Scientist: The target is an archaeal DUF2087 domain-containing protein, and its site is a mostly helical surface mixing hydrophobic and charged side chains.

The target sequence: MSRLKGLWTILGDIDDPGEREELALVATAIQVHFPDGAVRERSVVEFMAIRFRWPASRTRRRLDALVSLGVLRCTRDLADNWTKVFQVVDRPHVPAAAAVELGA

The starting minibinder, our first baseline: MSEKERVRERAKRLLRMLGLDAPKDFELIDRFVDKGWEEVEEQEDPEKRRDAMFAMVFYGIGAVVAAKREGSEEAAEEFLEEFRRLARRRRAQ

Here is the predicted structure of the unmutated complex.
Amino acid sequence: MSRLKGLWTILGDIDDPGEREELALVATAIQVHFPDGAVRERSVVEFMAIRFRWPASRTRRRLDALVSLGVLRCTRDLADNWTKVFQVVDRPHVPAAAAVELGA
Amino acid sequence: MSEKERVRERAKRLLRMLGLDAPKDFELIDRFVDKGWEEVEEQEDPEKRRDAMFAMVFYGIGAVVAAKREGSEEAAEEFLEEFRRLARRRRAQ
């Protein structure tokens, strides 16, 4: 749950409010429904399609963006056709821009 | 419809879609919005005010999730305080 506390600090540099909201929503959905384990990309894609009617490509783009932002980490499961597996980062990651804000 | 009511409605719509739609979940989000609203009122910059309202929605959902998982409203209060701290920092920038 602590990952949700730092989310807005991480997402604050994203200019487009819609993109910010979609990233927040994907991160929140993972923490609500896949809380402490690694989650397969397919599971997140299916959840967002069923509950929010998102196309798979949108969900995948937001997952990749969350990895780039340090909210999620991604590995690949060799035993399952190299499928992507995502996990919420346990410790807050403070990007350089956000670190400047915290230092002021 | 007031800004406060729009934020409340948005938060509840997202809670329903996330499957967090128990009466206690809605009561907690209502309290979160009520207790945190001063931070939005104090923000005079329109863009930062809009950002605070978006942050309120997601910190409020985080509070609901934390309370539900930990069985304690103390966990939810931590989210409210973090929201206040962030909003005050953004206002000072």

Colleague: Every structure and binding outcome here is computed rather than measured.

Scientist: Is it true that Y59V with V65M leaves binding unaffected?

Colleague: No, predicted binding drops. On binder helix 3, Val59 keeps the tyrosine's contact with target Trp8 but loses its packing on Lys5 and hydrogen bond to that residue's backbone. Met65 trades target Met1 for Gln31 and Val32. Either edit could be responsible.

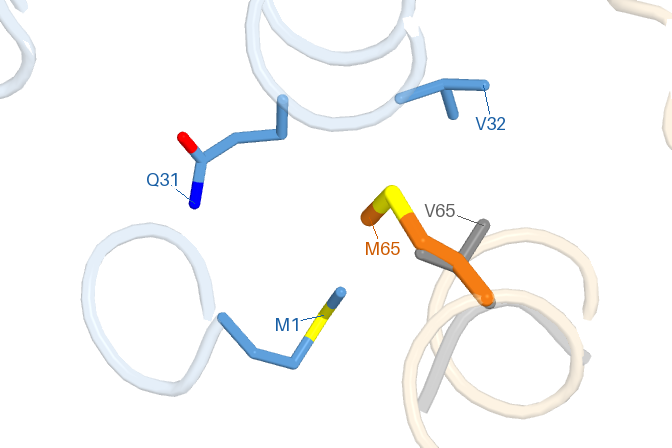
V65M, with the old side chain gray, the new one orange, and target Met1, Gln31 and Val32 blue. Each close-up shows one of several predicted models, with close polar atoms joined by dashes; a bond that most other predictions lack is treated as absent in the text.

Scientist: How does the L14N, A55W mutant fare against the baseline?

Colleague: It is predicted to fare worse. Asn14 on binder helix 1 only grazes the target, as leucine does. On helix 3, Ala55 sits against target Trp8, whereas Trp55 meets Gly12 instead, perhaps because its ring cannot fit the same space.

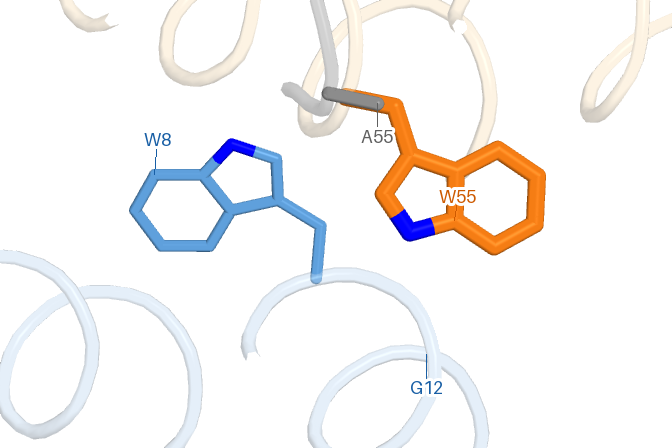
A55W beside target Trp8 and Gly12.

Scientist: Can I order L18S with F54L without losing binding?

Colleague: No, expect a large drop. In the baseline, binder Leu18 rests against target Ala29 and Phe52, and binder Phe54 against Trp8 and Pro17. The mutant cannot be placed reliably, so lost hydrophobic packing is only a plausible explanation.

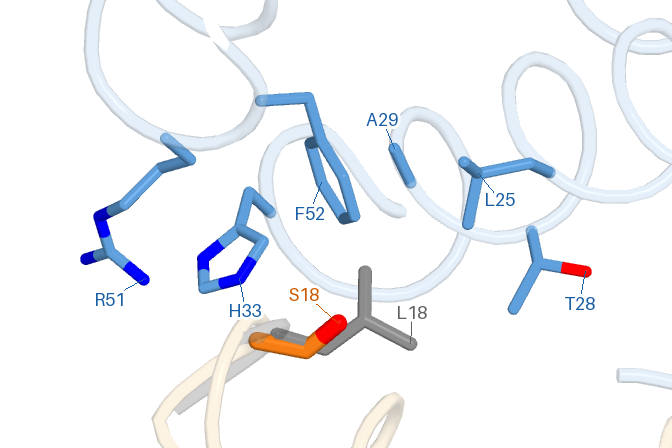
L18S laid onto the baseline pose, near target Leu25, Ala29, His33 and Phe52.

Scientist: How does R10N with L18M compare in affinity?

Colleague: Its modelled affinity falls short of the baseline. On binder helix 1, Asn10 gives up arginine's salt bridge to target Glu21. Met18 keeps leucine's contacts and adds target Thr28 and Val32, so touching more residues is no guarantee of a gain.

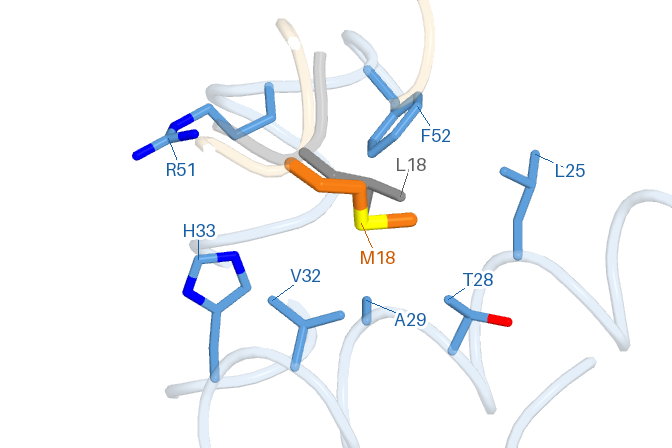
L18M among target Thr28, Ala29, Val32, His33 and Phe52.

Scientist: Evaluate the effect of M17R with R50E.

Colleague: There is no discernible effect on computed affinity, and the baseline stays. Binder Arg17 retains the backbone hydrogen bond to target Arg51 and packing against Phe52, its long stem presumably standing in for methionine. Glu50 on helix 3 loses only a glancing contact with target Pro17.

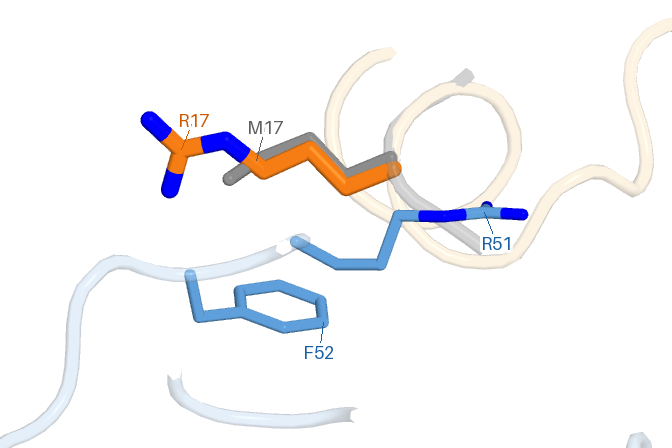
M17R beside target Arg51 and Phe52.

Scientist: Does R10N with Y59I damage the interface?

Colleague: No, binding is predicted to hold, though neither edit is kept. Binder Asn10 again loses the bridge to target Glu21, and Ile59 leaves target Lys5 while keeping Trp8. Those lost contacts therefore look dispensable here, which casts suspicion on L18M in the earlier pairing.

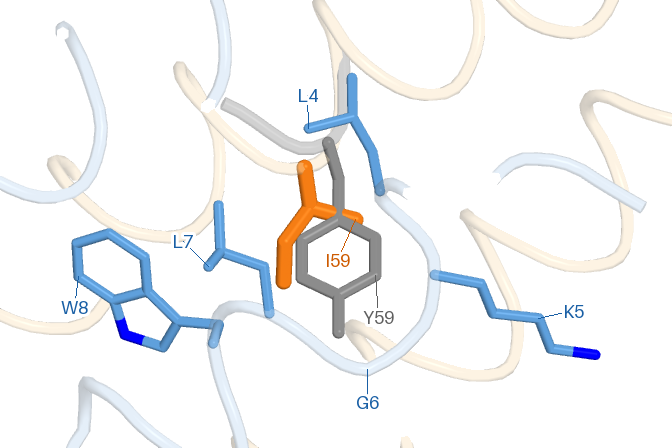
Y59I along target Leu4 through Trp8.

Scientist: Would L14K with F79Y leave binding unchanged?

Colleague: No, modelled binding drops. Binder Lys14 loses leucine's faint contact with target Glu21, Leu25 and Phe52, and a charge may suit that partly hydrophobic patch poorly. On helix 4, Tyr79 keeps target Lys5 but loses Met1 and Leu4.

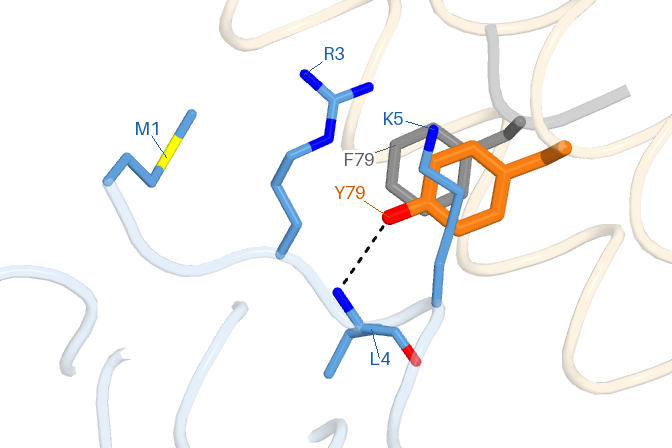
F79Y near target Met1, Arg3, Leu4 and Lys5.

Scientist: Briefly, how does the F58Y, E82D mutant fare?

Colleague: Worse than the baseline, by prediction. On binder helix 3, Tyr58 keeps target Ala24 and Leu25 but loses Glu21. Asp82 on helix 4 adds a salt bridge to its contact with target Lys5. Burying the tyrosine hydroxyl may be costly, though the edits are not separated.

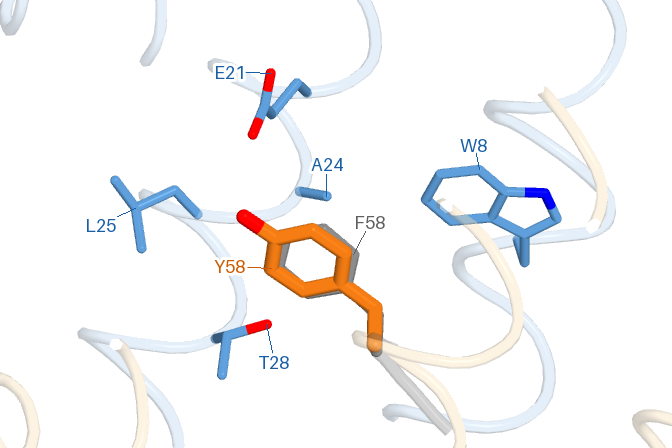
F58Y among target Trp8, Glu21, Ala24 and Leu25.

Scientist: Can I order V65M with F79Y without worrying about binding?

Colleague: Yes, predicted binding holds steady, and the baseline stays. Binder Met65 again swaps target Met1 for Gln31 and Val32, while Tyr79 loses Met1 but keeps Leu4 and Lys5. Their tolerance here suggests that their earlier partners, Y59V and L14K, contribute to those losses.

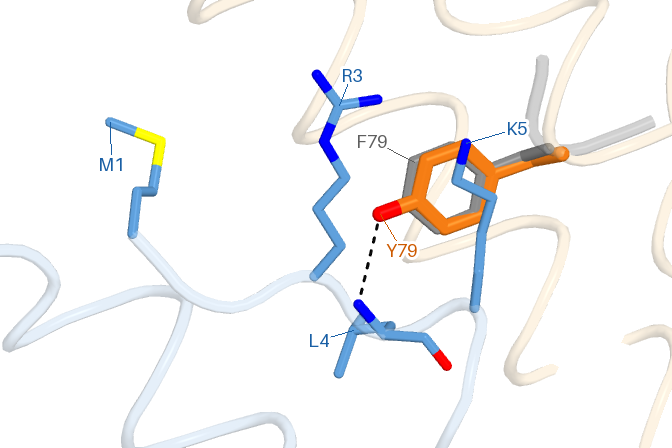
F79Y alongside target Met1, Arg3, Leu4 and Lys5.

Scientist: I would like to know how L18Q with R69K compares with the baseline.

Colleague: It falls far short in predicted affinity. Binder Leu18 normally packs against target Ala29 and Phe52, and Arg69 hydrogen-bonds to the target's Gln31 backbone. No dependable pose emerges for the mutant. As with serine, a polar side chain at position 18 is a likely culprit, though neither is tested alone.

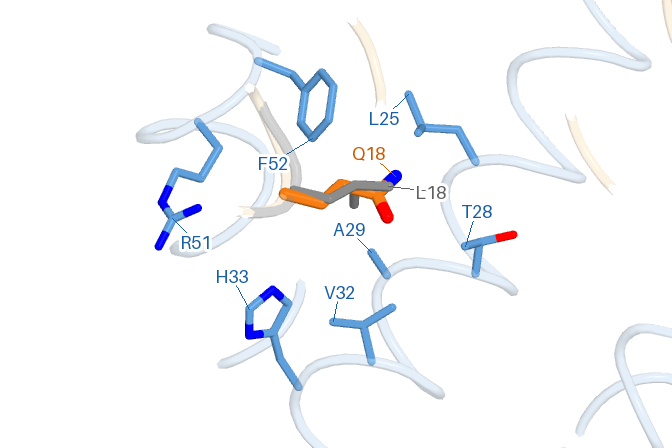
L18Q laid onto the baseline pose, near target Ala29, Val32, His33 and Phe52.

Scientist: Evaluate L14Y with A66V.

Colleague: Computed affinity increases, and this mutant becomes the baseline. Where leucine hardly reaches, binder Tyr14 lies against target Glu21 and Leu25 and hydrogen-bonds to Glu21. A ring with a polar tip seems suited to this mixed patch. Val66 on helix 3 loses alanine's slight touch on target Met1, but could help indirectly.

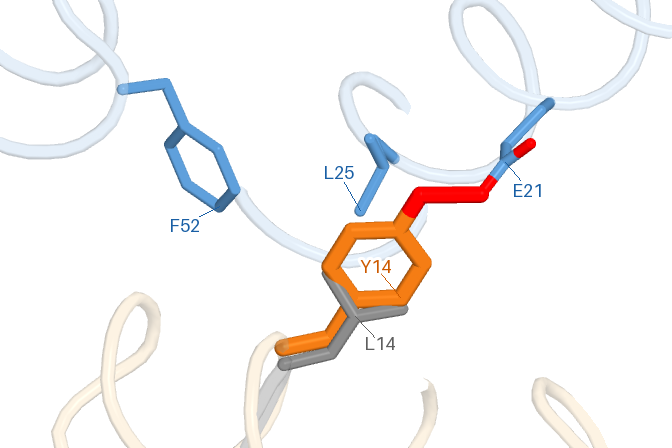
L14Y beside target Glu21, Leu25 and Phe52.

Scientist: Can you tell me whether R10A with A87I damages the interface?

Colleague: Yes, predicted binding suffers greatly. Binder Ala10 loses the bridge to target Glu21, and Ile87 on helix 4 loses alanine's contact with target Trp8. Binder Ala55 also parts from Trp8. Since an earlier mutant tolerates losing that bridge, I suspect the added bulk at position 87.

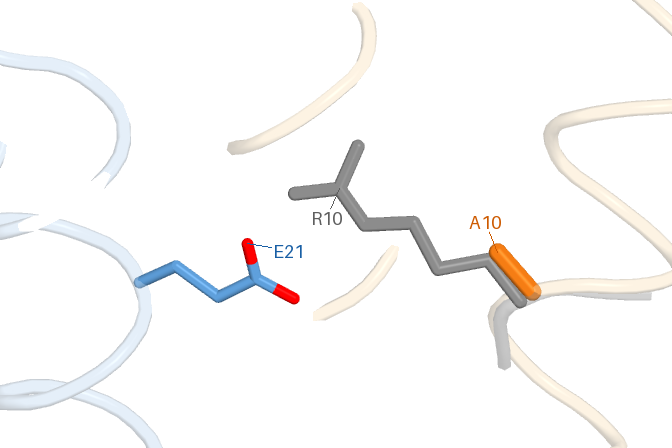
R10A opposite target Glu21.

Scientist: Is it true that L86R with R89E makes no difference to binding?

Colleague: No, predicted binding rises, and both edits join the baseline. On binder helix 4, Leu86 touches target Trp8, whereas Arg86 meets Gly12, hydrogen-bonds to its backbone and forms a salt bridge with Asp13. That charge pairing plausibly helps. Position 89 has no lasting contact either way. The pose also shifts, bringing binder Tyr14 onto target Phe52 and breaking binder Asp51's bridge to Arg20.

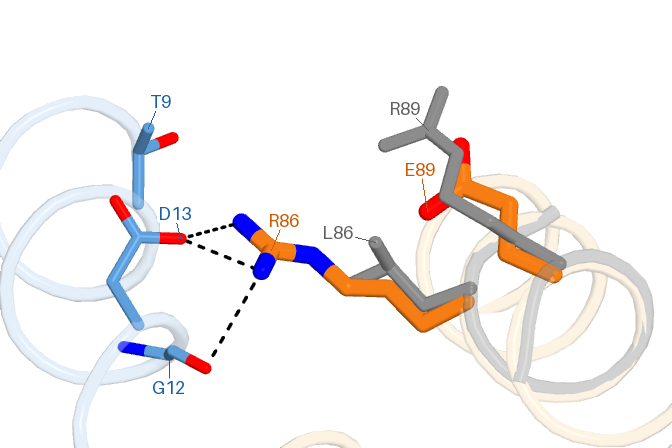
L86R and R89E near target Thr9, Gly12 and Asp13, with the old binder laid onto the new pose.

Scientist: How does the F58H, I61V mutant fare?

Colleague: Far worse, as modelled. Binder Phe58 now nestles among target Trp8, Leu11, Gly12, Arg20 and Ala24. In a shifted pose, His58 touches Trp8, Glu21 and Ala24, and Val61 loses isoleucine's marginal contacts. Like tyrosine, histidine may be too polar for this spot.

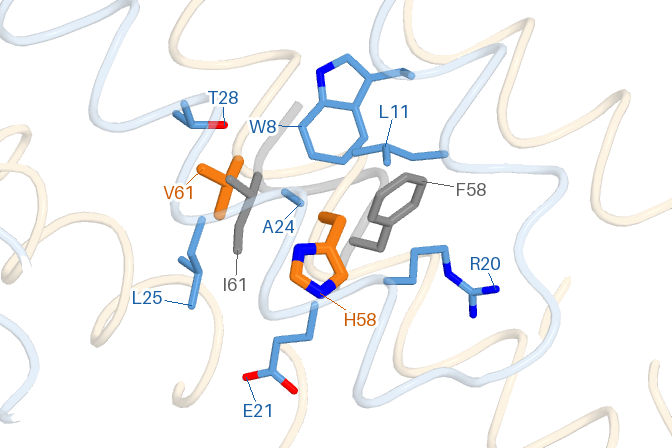
F58H and I61V among target Trp8, Leu11, Arg20, Glu21 and Ala24.

Scientist: Can I order M17L with F54R and keep binding?

Colleague: Yes, binding is expected to hold steady, though the baseline stays. Binder Leu17 preserves methionine's contacts with target Arg51 and Phe52. Arg54 still touches target Pro17 and adds a salt bridge to Glu21, but binder Tyr14 loses packing on Glu21 and Phe52, so the changes may cancel.

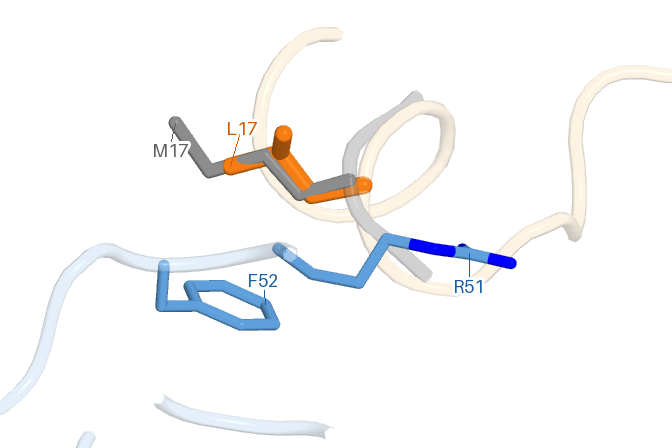
M17L beside target Arg51 and Phe52.

Scientist: How does F32Y with F79V compare in affinity?

Colleague: It is predicted to fall short. Position 32, on binder helix 2, has no stable target contact before or after. Binder Phe79 spans target Lys5 and Trp8, while Val79 reaches only Lys5, and binder Tyr59 loses Trp8 too. Valine is probably too small here.

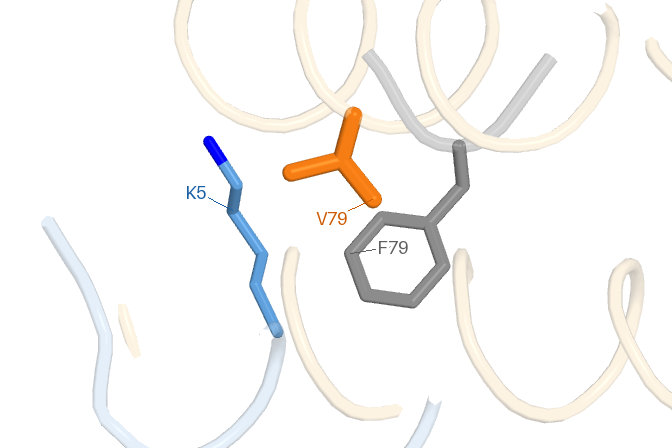
F79V beside target Lys5, with the old binder laid onto the new pose.

Scientist: Which design ranks highest overall?

Colleague: The one carrying L14Y, A66V, L86R and R89E. Its predicted binding is far better than the start's, and its interface is modelled with confidence.

Its sequence: MSEKERVRERAKRYLRMLGLDAPKDFELIDRFVDKGWEEVEEQEDPEKRRDAMFAMVFYGIGAVVVAKREGSEEAAEEFLEEFRRRARERRAQ

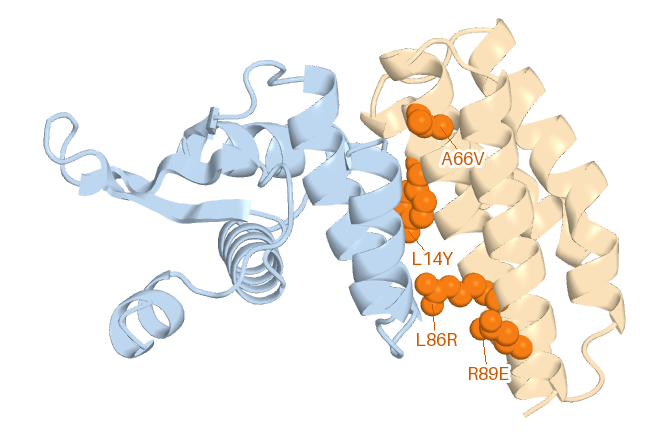
The whole final complex, with the target pale blue, the binder pale orange and side chains that differ from the start as orange spheres.

Scientist: What does this target want from a binder?

Colleague: With edits always paired, each position's role is an inference. The predictions favor a hydrophobic center: binder Leu18 against target Leu25, Ala29 and Phe52, binder Phe58 between Trp8 and Ala24, and an aromatic ring at binder position 79 over Lys5 and Trp8. Around it, they favor partners for the target's acidic residues, with Tyr14 reaching Glu21 and Arg86 reaching Asp13.

Binder position 17 is more forgiving, accepting methionine, leucine or arginine. The predictions argue against polar replacements at binder positions 18 and 58, asparagine or lysine at 14, a small side chain at 79, and extra bulk at 55 or 87, where alanine appears to leave room for the target's Trp8.